# Nanobody mutations against a DUF2283 domain-containing protein

The target is a DUF2283 domain-containing protein from candidate division MSBL1.

Target sequence: MRITYDSEANALNIRFQEGEYEKSREVSEGIIIDYSKNEEIMSIEILDADEKISPKTIESITTPSAAKSTA

Starting nanobody, numbered sequentially along the chain: QVQLVESGGGLVQAGDSLRVSCAGSGFISRRNPLGWFRQAPGKEREFVASINIGGNTLYADSVRGRFTISRDNAESMMYLQMNSLKPEDTAVYYCAADKDIRGLSKDEEDYEYWGQGTQVTVSS

A model of the two together, with the target as the first chain:
């Protein structure tokens, strides 16, 4: 799983897995889910990300050590 | 303001390769799905290929295996690599951007922003 933020596009991408792309669905304004032909989720795209998620949170979740392993 | 500008068209021989490019201004070129369409004289404009921000691609059957769409995030560029060109590929090639970020579409009505086109001519 990879989380990246493109500051020029202001878009957050959460990639779960690779696959053969089939379709995308905008489930809410600026939130898009990409599906494979097997109907598995490949990625989630969050557009206008710094209007939906604070810059501090974006920085926190895109840092390689941001994976939550303790409660 | 969104602008799309195609380049790289020209005259080539059948069997040759050619790469056309699309430069986008504003961040539509970075986040919205982008596509290539083409229009030969006397024919309807037809879908060629499309790519989204995540790098997923679709192709028309007529170009399957010969054309490759790609994009360069750092340069805000989209490319169409055209191999094994045929005279039937002769057309004006248009770069376009999807208006609704719905995913990849072959339907030109889903594309709001268009370039002026670049001519590709394949002689036999």
């Amino acid at each position: 799983m990879r989380i990246t933020y493109d500051s020029e596009a202001n878009a957050l991408n959460i990639r779960f897995q690779e696959g053969e792309y089939e379709k995308s669905r905008e489930v809410s304004e600026g939130i898009i889910i990409d599906y494979s032909k097997n109907e598995e989720i490949m990625s989630i795209e969050i557009l206008d990300a710094d209007e939906k998620i604070s810059p501090k949170t974006i920085e926190s979740i895109t840092t390689p050590s941001a994976a939550k392993s303790t409660a | 303001q969104v602008q799309l500008v195609e380049s790289g068209g020209g005259l080539v021989q059948a069997g040759d390769s050619l790469r056309v490019s699309c430069a986008g201004s504003g961040f539509i070129s970075r986040r919205n799905p982008l596509g290539w369409f083409r229009q030969a004289p006397g024919k309807e404009r037809e879908f060629v290929a499309s790519i989204n921000i995540g790098g997923n691609t679709l192709y028309a059957d007529s170009v399957r295996g010969r054309f490759t769409i790609s994009r360069d995030n750092a340069e805000s560029m989209m490319y169409l690599q055209m191999n094994s060109l045929k005279p039937e590929d002769t057309a004006v090639y248009y770069c376009a951007a999807d208006k609704d970020i719905r995913g990849l579409s072959k339907d030109e009505e889903d594309y709001e922003y268009w370039g002026q086109g670049t001519q590709v001519t394949v002689s036999s």

All structures and binding outcomes here are computational estimates, and none has been measured.

## Trial 1: Asn56 to His

With Asn56 changed to His in the binder's CDR2, the predicted grip on the target neither tightens nor loosens. Neither version settles into a reliable pose, so contacts cannot be compared. The starting sequence remains the working design.

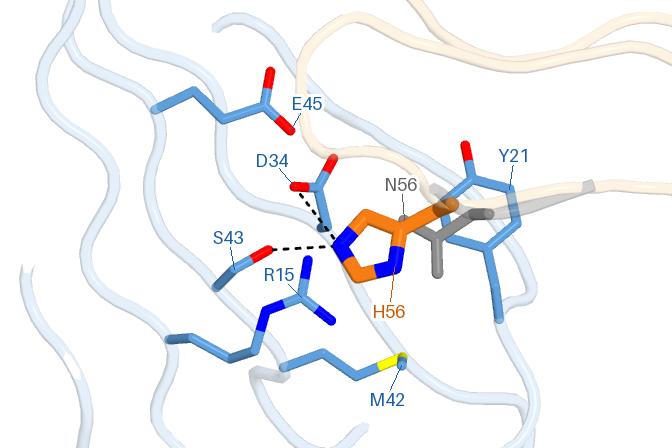
Asn56 to His near target Tyr21, Asp34 and Ser43, with the old side chain gray, the new one orange and target residues blue. In every panel, a dashed line is a polar contact in that particular model; some don't hold up in repeat predictions, and the text doesn't count them.

## Trial 2: Gly54 to Arg, Gly103 to His

Gly54 to Arg in CDR2, paired with Gly103 to His in CDR3, is predicted to be neutral for binding. Two large side chains replace glycines, yet the binder's placement stays uncertain. Neither mutation is kept.

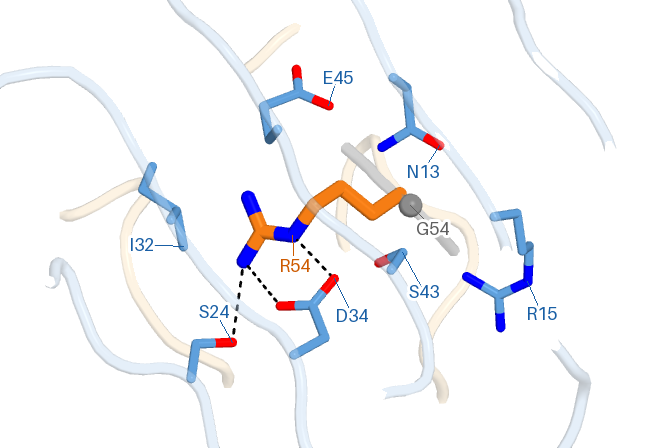
Gly54 to Arg, with target Asn13, Arg15, Asp34 and Glu45.

## Trial 3: Ile53 to Arg, Leu104 to Tyr

One would expect the variant with Ile53 to Arg in CDR2 and Leu104 to Tyr in CDR3 to bind more weakly than the working design. Both replace aliphatic side chains with more polar ones, but without a dependable pose the loss has no structural explanation. Both are dropped.

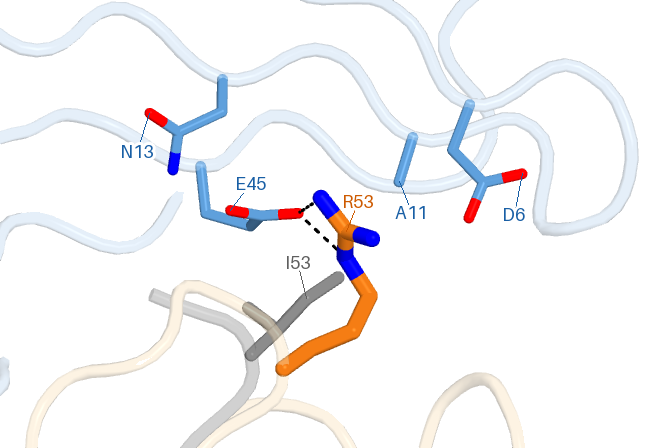
Ile53 to Arg, with target Asp6, Ala11, Asn13 and Glu45.

## Trial 4: Phe27 to Val, Arg102 to Lys

Checked computationally, Phe27 to Val in CDR1 with Arg102 to Lys in CDR3 looks like an upgrade. A defined pose now emerges, in which Lys102 rests against target Glu26 and forms a salt bridge with it, while Val27 only grazes target Glu8. The charge pairing is a plausible contributor, though the two mutations are not separated here. Both enter the working design.

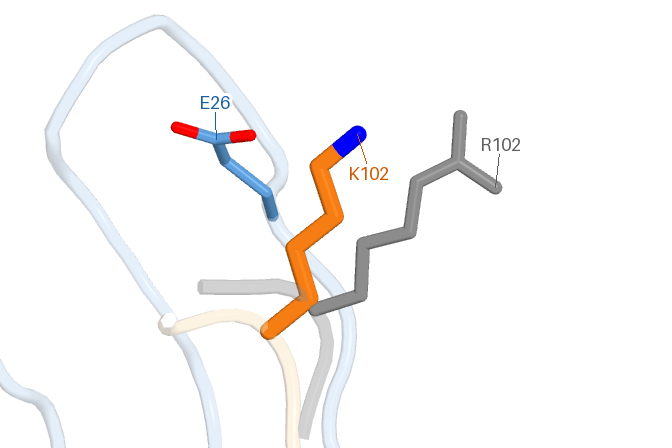
Arg102 to Lys, with target Glu26.

## Trial 5: Gly54 to Tyr, Gly55 to Glu

Relative to the working design, Gly54 to Tyr with Gly55 to Glu is predicted to bind far worse. These CDR2 glycines lie beside target Arg15, which Gly54 engages through a backbone hydrogen bond and Gly55 only brushes. The variant has no reliable pose. The added bulk or charge may suit this turn poorly, and both glycines stay.

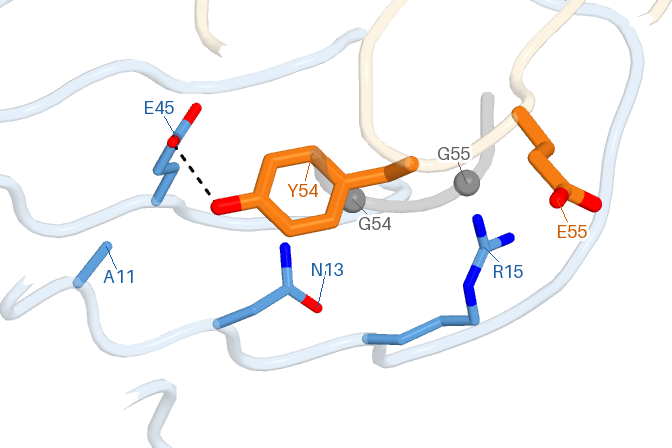
Gly54 to Tyr and Gly55 to Glu, with target Ala11, Asn13, Arg15 and Glu45.

## Trial 6: Arg30 to Ser, Asn56 to Ile

For Arg30 to Ser in CDR1 with Asn56 to Ile, the predicted binding verdict is neutral. Arg30 forms salt bridges with target Asp6 and Glu8, whereas Ser30 just skims target Ala9. Ile56 keeps the packing against target Tyr21 and Asp34 but cannot make the hydrogen bonds of Asn56 to Asp34 and Ser43. Binder Ile101 also leaves target Ile32. The contacts do not explain why these losses cost so little, and the working design is unchanged.

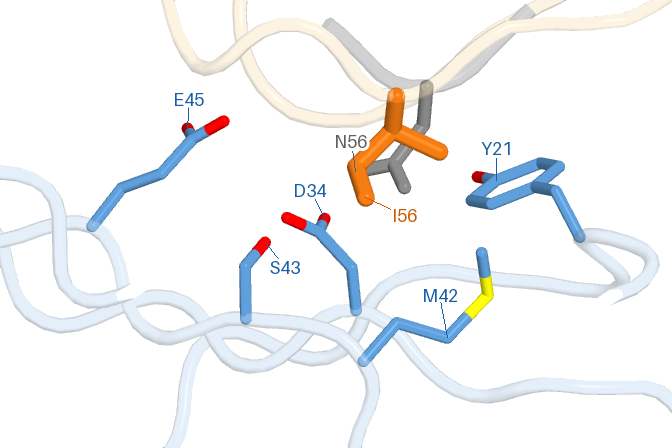
Asn56 to Ile, with target Tyr21, Asp34 and Ser43.

## Trial 7: Gly54 to Phe, Ile101 to Ala

With Gly54 changed to Phe and CDR3 Ile101 to Ala, the modelled grip tightens greatly. Phe54 preserves the backbone hydrogen bond to target Arg15 and lays its ring across Thr4, Ala11, Leu12, Asn13 and Glu45, a strand surface that glycine has no side chain to cover. Ala101 still meets target Leu47 but no longer Ile32.

Elsewhere, binder Asn56 loses its bond to target Ser43, and framework Arg64 approaches the similarly charged target Lys37. The new packing presumably outweighs these costs, although this pair alone cannot assign the credit. Both mutations are carried forward.

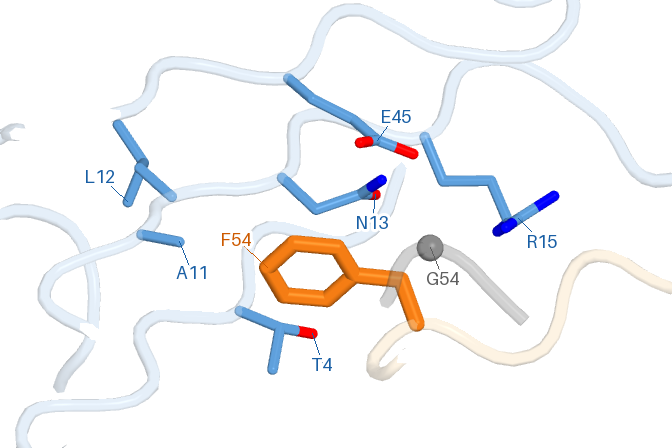
Gly54 to Phe, with target Thr4, Ala11, Leu12, Asn13, Arg15 and Glu45.

## Trial 8: Phe54 to Tyr, Ala101 to Thr

Phe54 to Tyr with Ala101 to Thr is a heavy loser for predicted binding. The mutations add a hydroxyl to the ring on the target's strands and a polar, branched side chain where Ala101 meets target Leu47. Either might disturb nonpolar packing, but the pose becomes too uncertain to tell. Neither is kept.

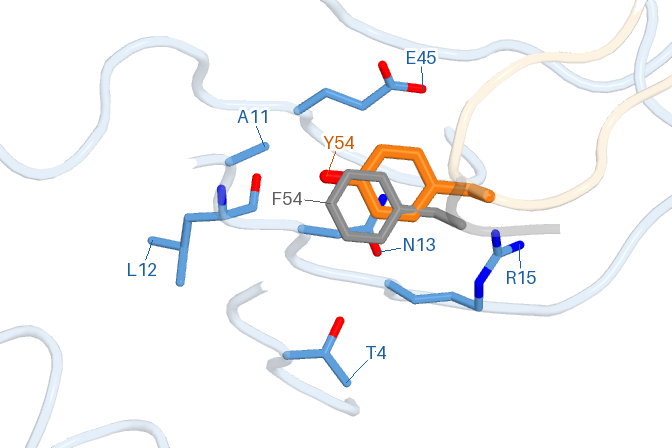
Phe54 to Tyr, with target Thr4, Ala11, Asn13 and Glu45.

## Trial 9: Ile53 to Arg

One would expect Ile53 to Arg, now made alone, to bind far more weakly than the working design. Ile53 packs against target Asp6. Arg53 keeps that contact, adds a salt bridge to it and reaches target Ala9, so the contacts do not account for the loss. One possibility is that a long, charged side chain supports the loop beside Phe54 less well. Ile53 stays.

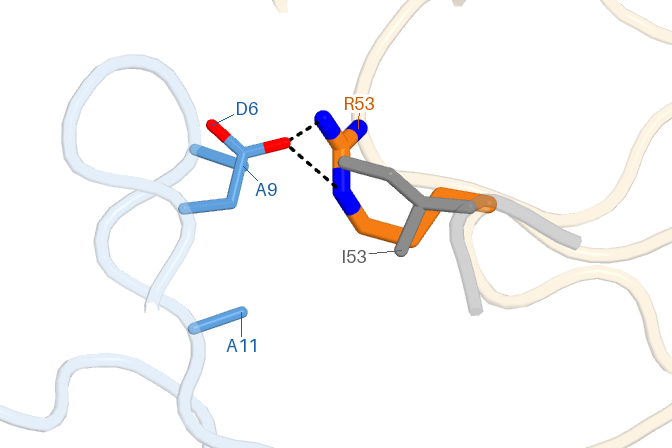
Ile53 to Arg, with target Asp6, Ala9 and Ala11.

## Trial 10: Phe54 to Gly

In the calculation, returning Phe54 to Gly looks like a major downgrade. The backbone hydrogen bond to target Arg15 survives, but all the ring's packing disappears. Binder Arg31 gains contact with target Leu47, and Asn56 regains its bond to target Ser43, without making up the difference. This single mutation isolates the Phe54 side chain as a major contributor, and Phe54 is retained.

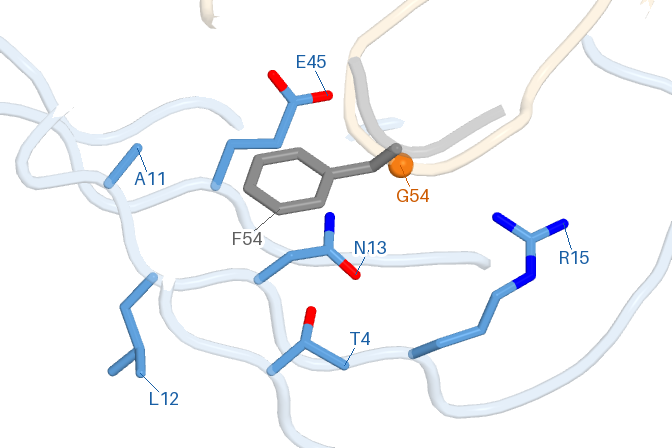
Phe54 to Gly, with target Thr4, Ala11, Leu12, Asn13, Arg15 and Glu45.

## Trial 11: Arg31 to Trp, Ala101 to Gly

Compared with the working design, Arg31 to Trp in CDR1 with Ala101 to Gly is predicted to bind much worse. Arg31 lies against target Ala9, whereas Trp31 finds no lasting partner. Gly101 trades firm contact with target Leu47 for glancing ones with Glu26, Ile32 and Leu47.

Binder Arg30 also shifts from target Asp6 and Glu8 to Ala9 and Asp48, and binder Asn32 gains a hydrogen bond to target Glu45. The rearrangement seems a poor exchange for the lost packing, and both mutations are dropped.

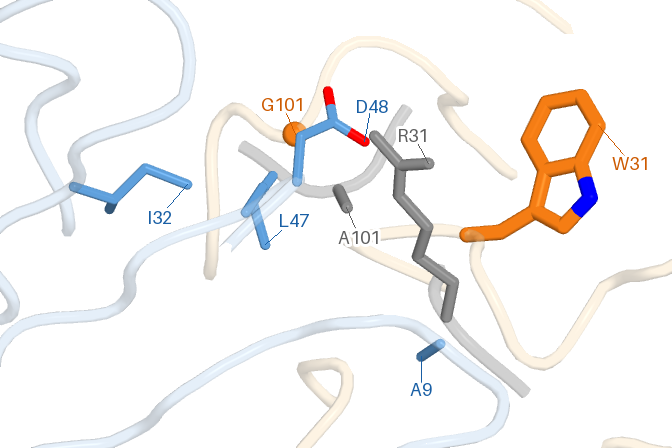
Ala101 to Gly and Arg31 to Trp, with target Ala9, Ile32, Leu47 and Asp48.

## Trial 12: Phe54 to Tyr, Gly103 to Ser

For Phe54 to Tyr with Gly103 to Ser, the computed verdict is strongly unfavorable. Gly103 sits lightly against target Tyr21 and Ser24, and the variant cannot be placed with confidence. Tyr54 has now accompanied a lost pose with three different partner mutations, which casts suspicion on its hydroxyl without isolating it. The working design stands.

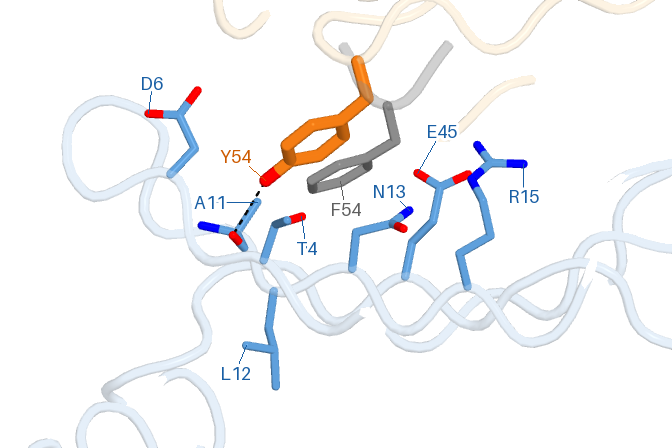
Phe54 to Tyr, with target Thr4, Asp6, Ala11 and Asn13.

## Trial 13: Lys102 to Arg

When Lys102 reverts to Arg, the predicted grip loosens. Lys102 packs against target Glu26 and Ile32 and pairs its charge with Glu26. Arg102 does the same, and also reaches target Leu47 and forms a salt bridge with Glu29. These extra contacts leave the decline unexplained, though the slimmer lysine may simply fit better. Lys102 stays, consistent with its having helped in trial 4.

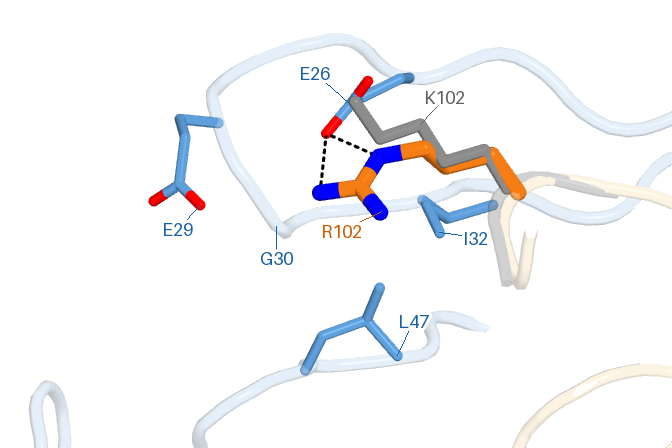
Lys102 to Arg, with target Glu26, Glu29, Ile32 and Leu47.

## Trial 14: Arg30 to Tyr, Ala101 to Pro

Arg30 to Tyr with Ala101 to Pro loses by a wide margin in predicted binding. Tyr30 gives up the salt bridges to target Asp6 and Glu8 and makes no stable contact instead. Pro101 still touches target Leu47 but restricts the CDR3 backbone. Because losing Arg30 was tolerated in trial 6, the missing charge may not be the whole cause. Neither mutation is kept.

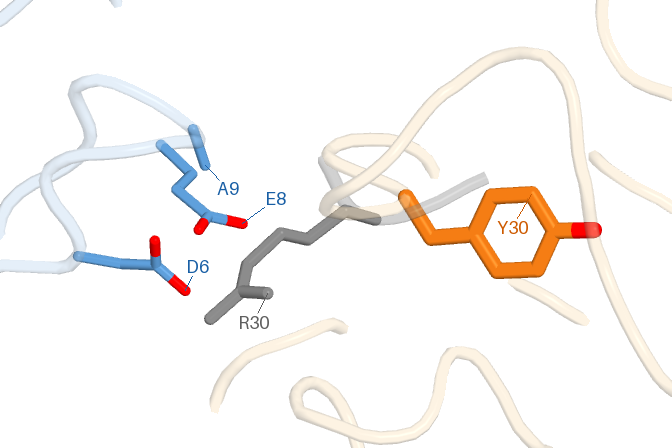
Arg30 to Tyr, with target Asp6, Glu8 and Ala9.

## Trial 15: Ala101 to Tyr, Gly103 to Trp

One would expect Ala101 to Tyr with Gly103 to Trp to bind much more weakly than the working design. Tyr101 loses the contact with target Leu47. Trp103 settles against target Ser24 and Glu26, which glycine does not, but binder Leu104 loses its backbone hydrogen bond to target Tyr21. Two large rings may push CDR3 out of position, and both are dropped.

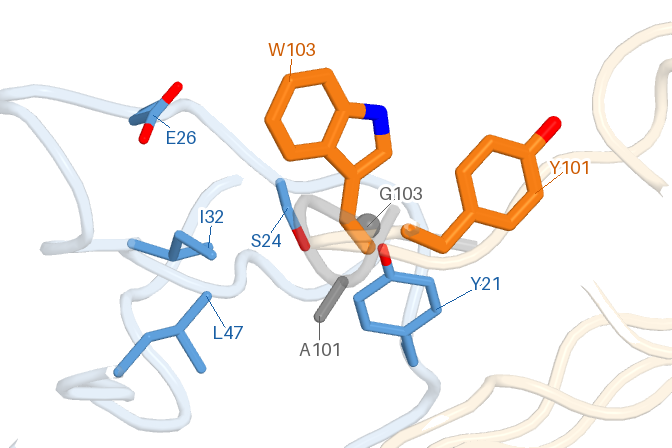
Gly103 to Trp and Ala101 to Tyr, with target Tyr21, Ser24, Glu26 and Leu47.

## Trial 16: Thr57 to His

Assessed computationally, Thr57 to His in CDR2 looks like an upgrade. Both residues make only marginal contact with target Tyr21, so direct interactions do not explain the gain. An indirect effect on the loop's shape is possible. His57 joins the working design.

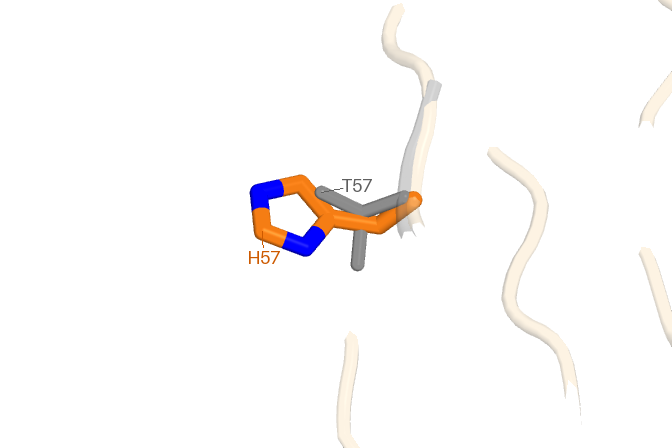
Thr57 to His, with no target residue near enough to be drawn.

## Trial 17: Phe54 to Ile, Leu104 to Tyr

Relative to the working design, Phe54 to Ile with Leu104 to Tyr is predicted to bind far worse. The pair alters two anchors, the ring on the target's strands and the leucine that packs against target Tyr21, and no trustworthy pose remains. Branched isoleucine may cover the strands less well than a flat ring, but Tyr104 also featured in the decline in trial 3. Neither is kept.

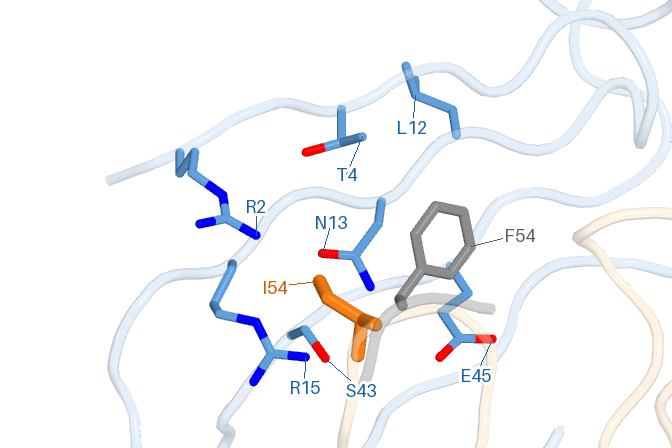
Phe54 to Ile, laid onto the earlier design's pose, with target Thr4, Leu12, Asn13 and Arg15.

## Trial 18: Arg30 to Ser, Phe54 to Gly

For Arg30 to Ser with Phe54 to Gly, the modelled verdict is strongly unfavorable. Ser30 loses the salt bridges to target Asp6 and Glu8, and Gly54 retains only the backbone bond to target Arg15. Binder Arg31 moves from target Ala9 to Leu47, and Asn56 loses a hydrogen bond to target Glu45. Removing the ring alone causes a large drop in trial 10, so the share due to Ser30 is unknown. Both mutations are dropped.

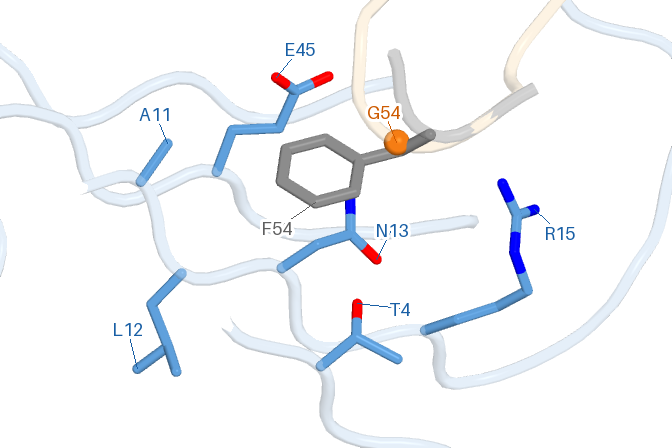
Phe54 to Gly, with target Thr4, Ala11, Leu12, Asn13 and Glu45.

## The best design and what the target favors

The best design is that of trial 16, carrying Phe27 to Val, Gly54 to Phe, Thr57 to His, Ile101 to Ala and Arg102 to Lys. It has a confidently modelled interface and is predicted to bind far better than the start.

Final sequence: QVQLVESGGGLVQAGDSLRVSCAGSGVISRRNPLGWFRQAPGKEREFVASINIFGNHLYADSVRGRFTISRDNAESMMYLQMNSLKPEDTAVYYCAADKDAKGLSKDEEDYEYWGQGTQVTVSS

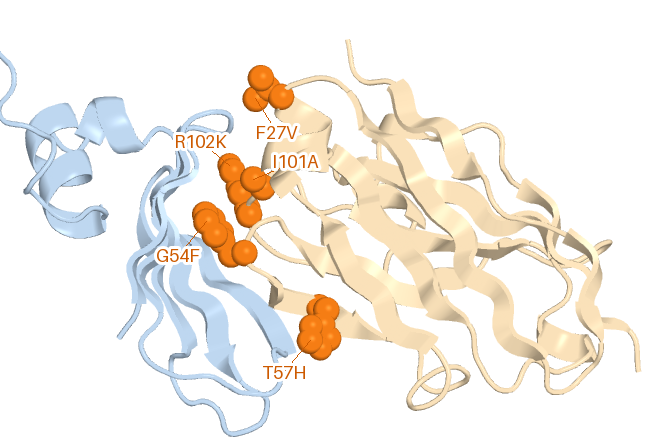
The final complex, with the target pale blue, the binder pale orange and side chains that differ from the start as orange spheres.

Above all, the predictions favor Phe at binder position 54, its ring covering the target's strands from Thr4 to Glu45 and its backbone bonded to Arg15. Nearby they favor Ile53 over Arg, and His57 over Thr for reasons that remain unclear. Binder Asn52 and Asn56 supply hydrogen bonds to target Glu45, with Asn56 also reaching Arg15 and Asp34, while binder Leu58 and Leu104 pack against target Tyr21.

In CDR3, the favored arrangement is a small Ala101 against target Leu47, Lys102 rather than Arg against Glu26, and Gly103. Binder Arg30, Arg31 and Arg64 meet the acidic target residues Asp6 and Glu8, Asp48, and Glu20, respectively, although none is individually shown to be necessary.

The predictions argue against removing the Phe54 ring and, on the weaker evidence of paired mutations, against Tyr or Ile at 54, aromatics at 30, 31 or 104, and bulky residues at 101 and 103. They also caution against judging a mutation by added salt bridges, since arginine at either 53 or 102 gains one and still weakens predicted binding.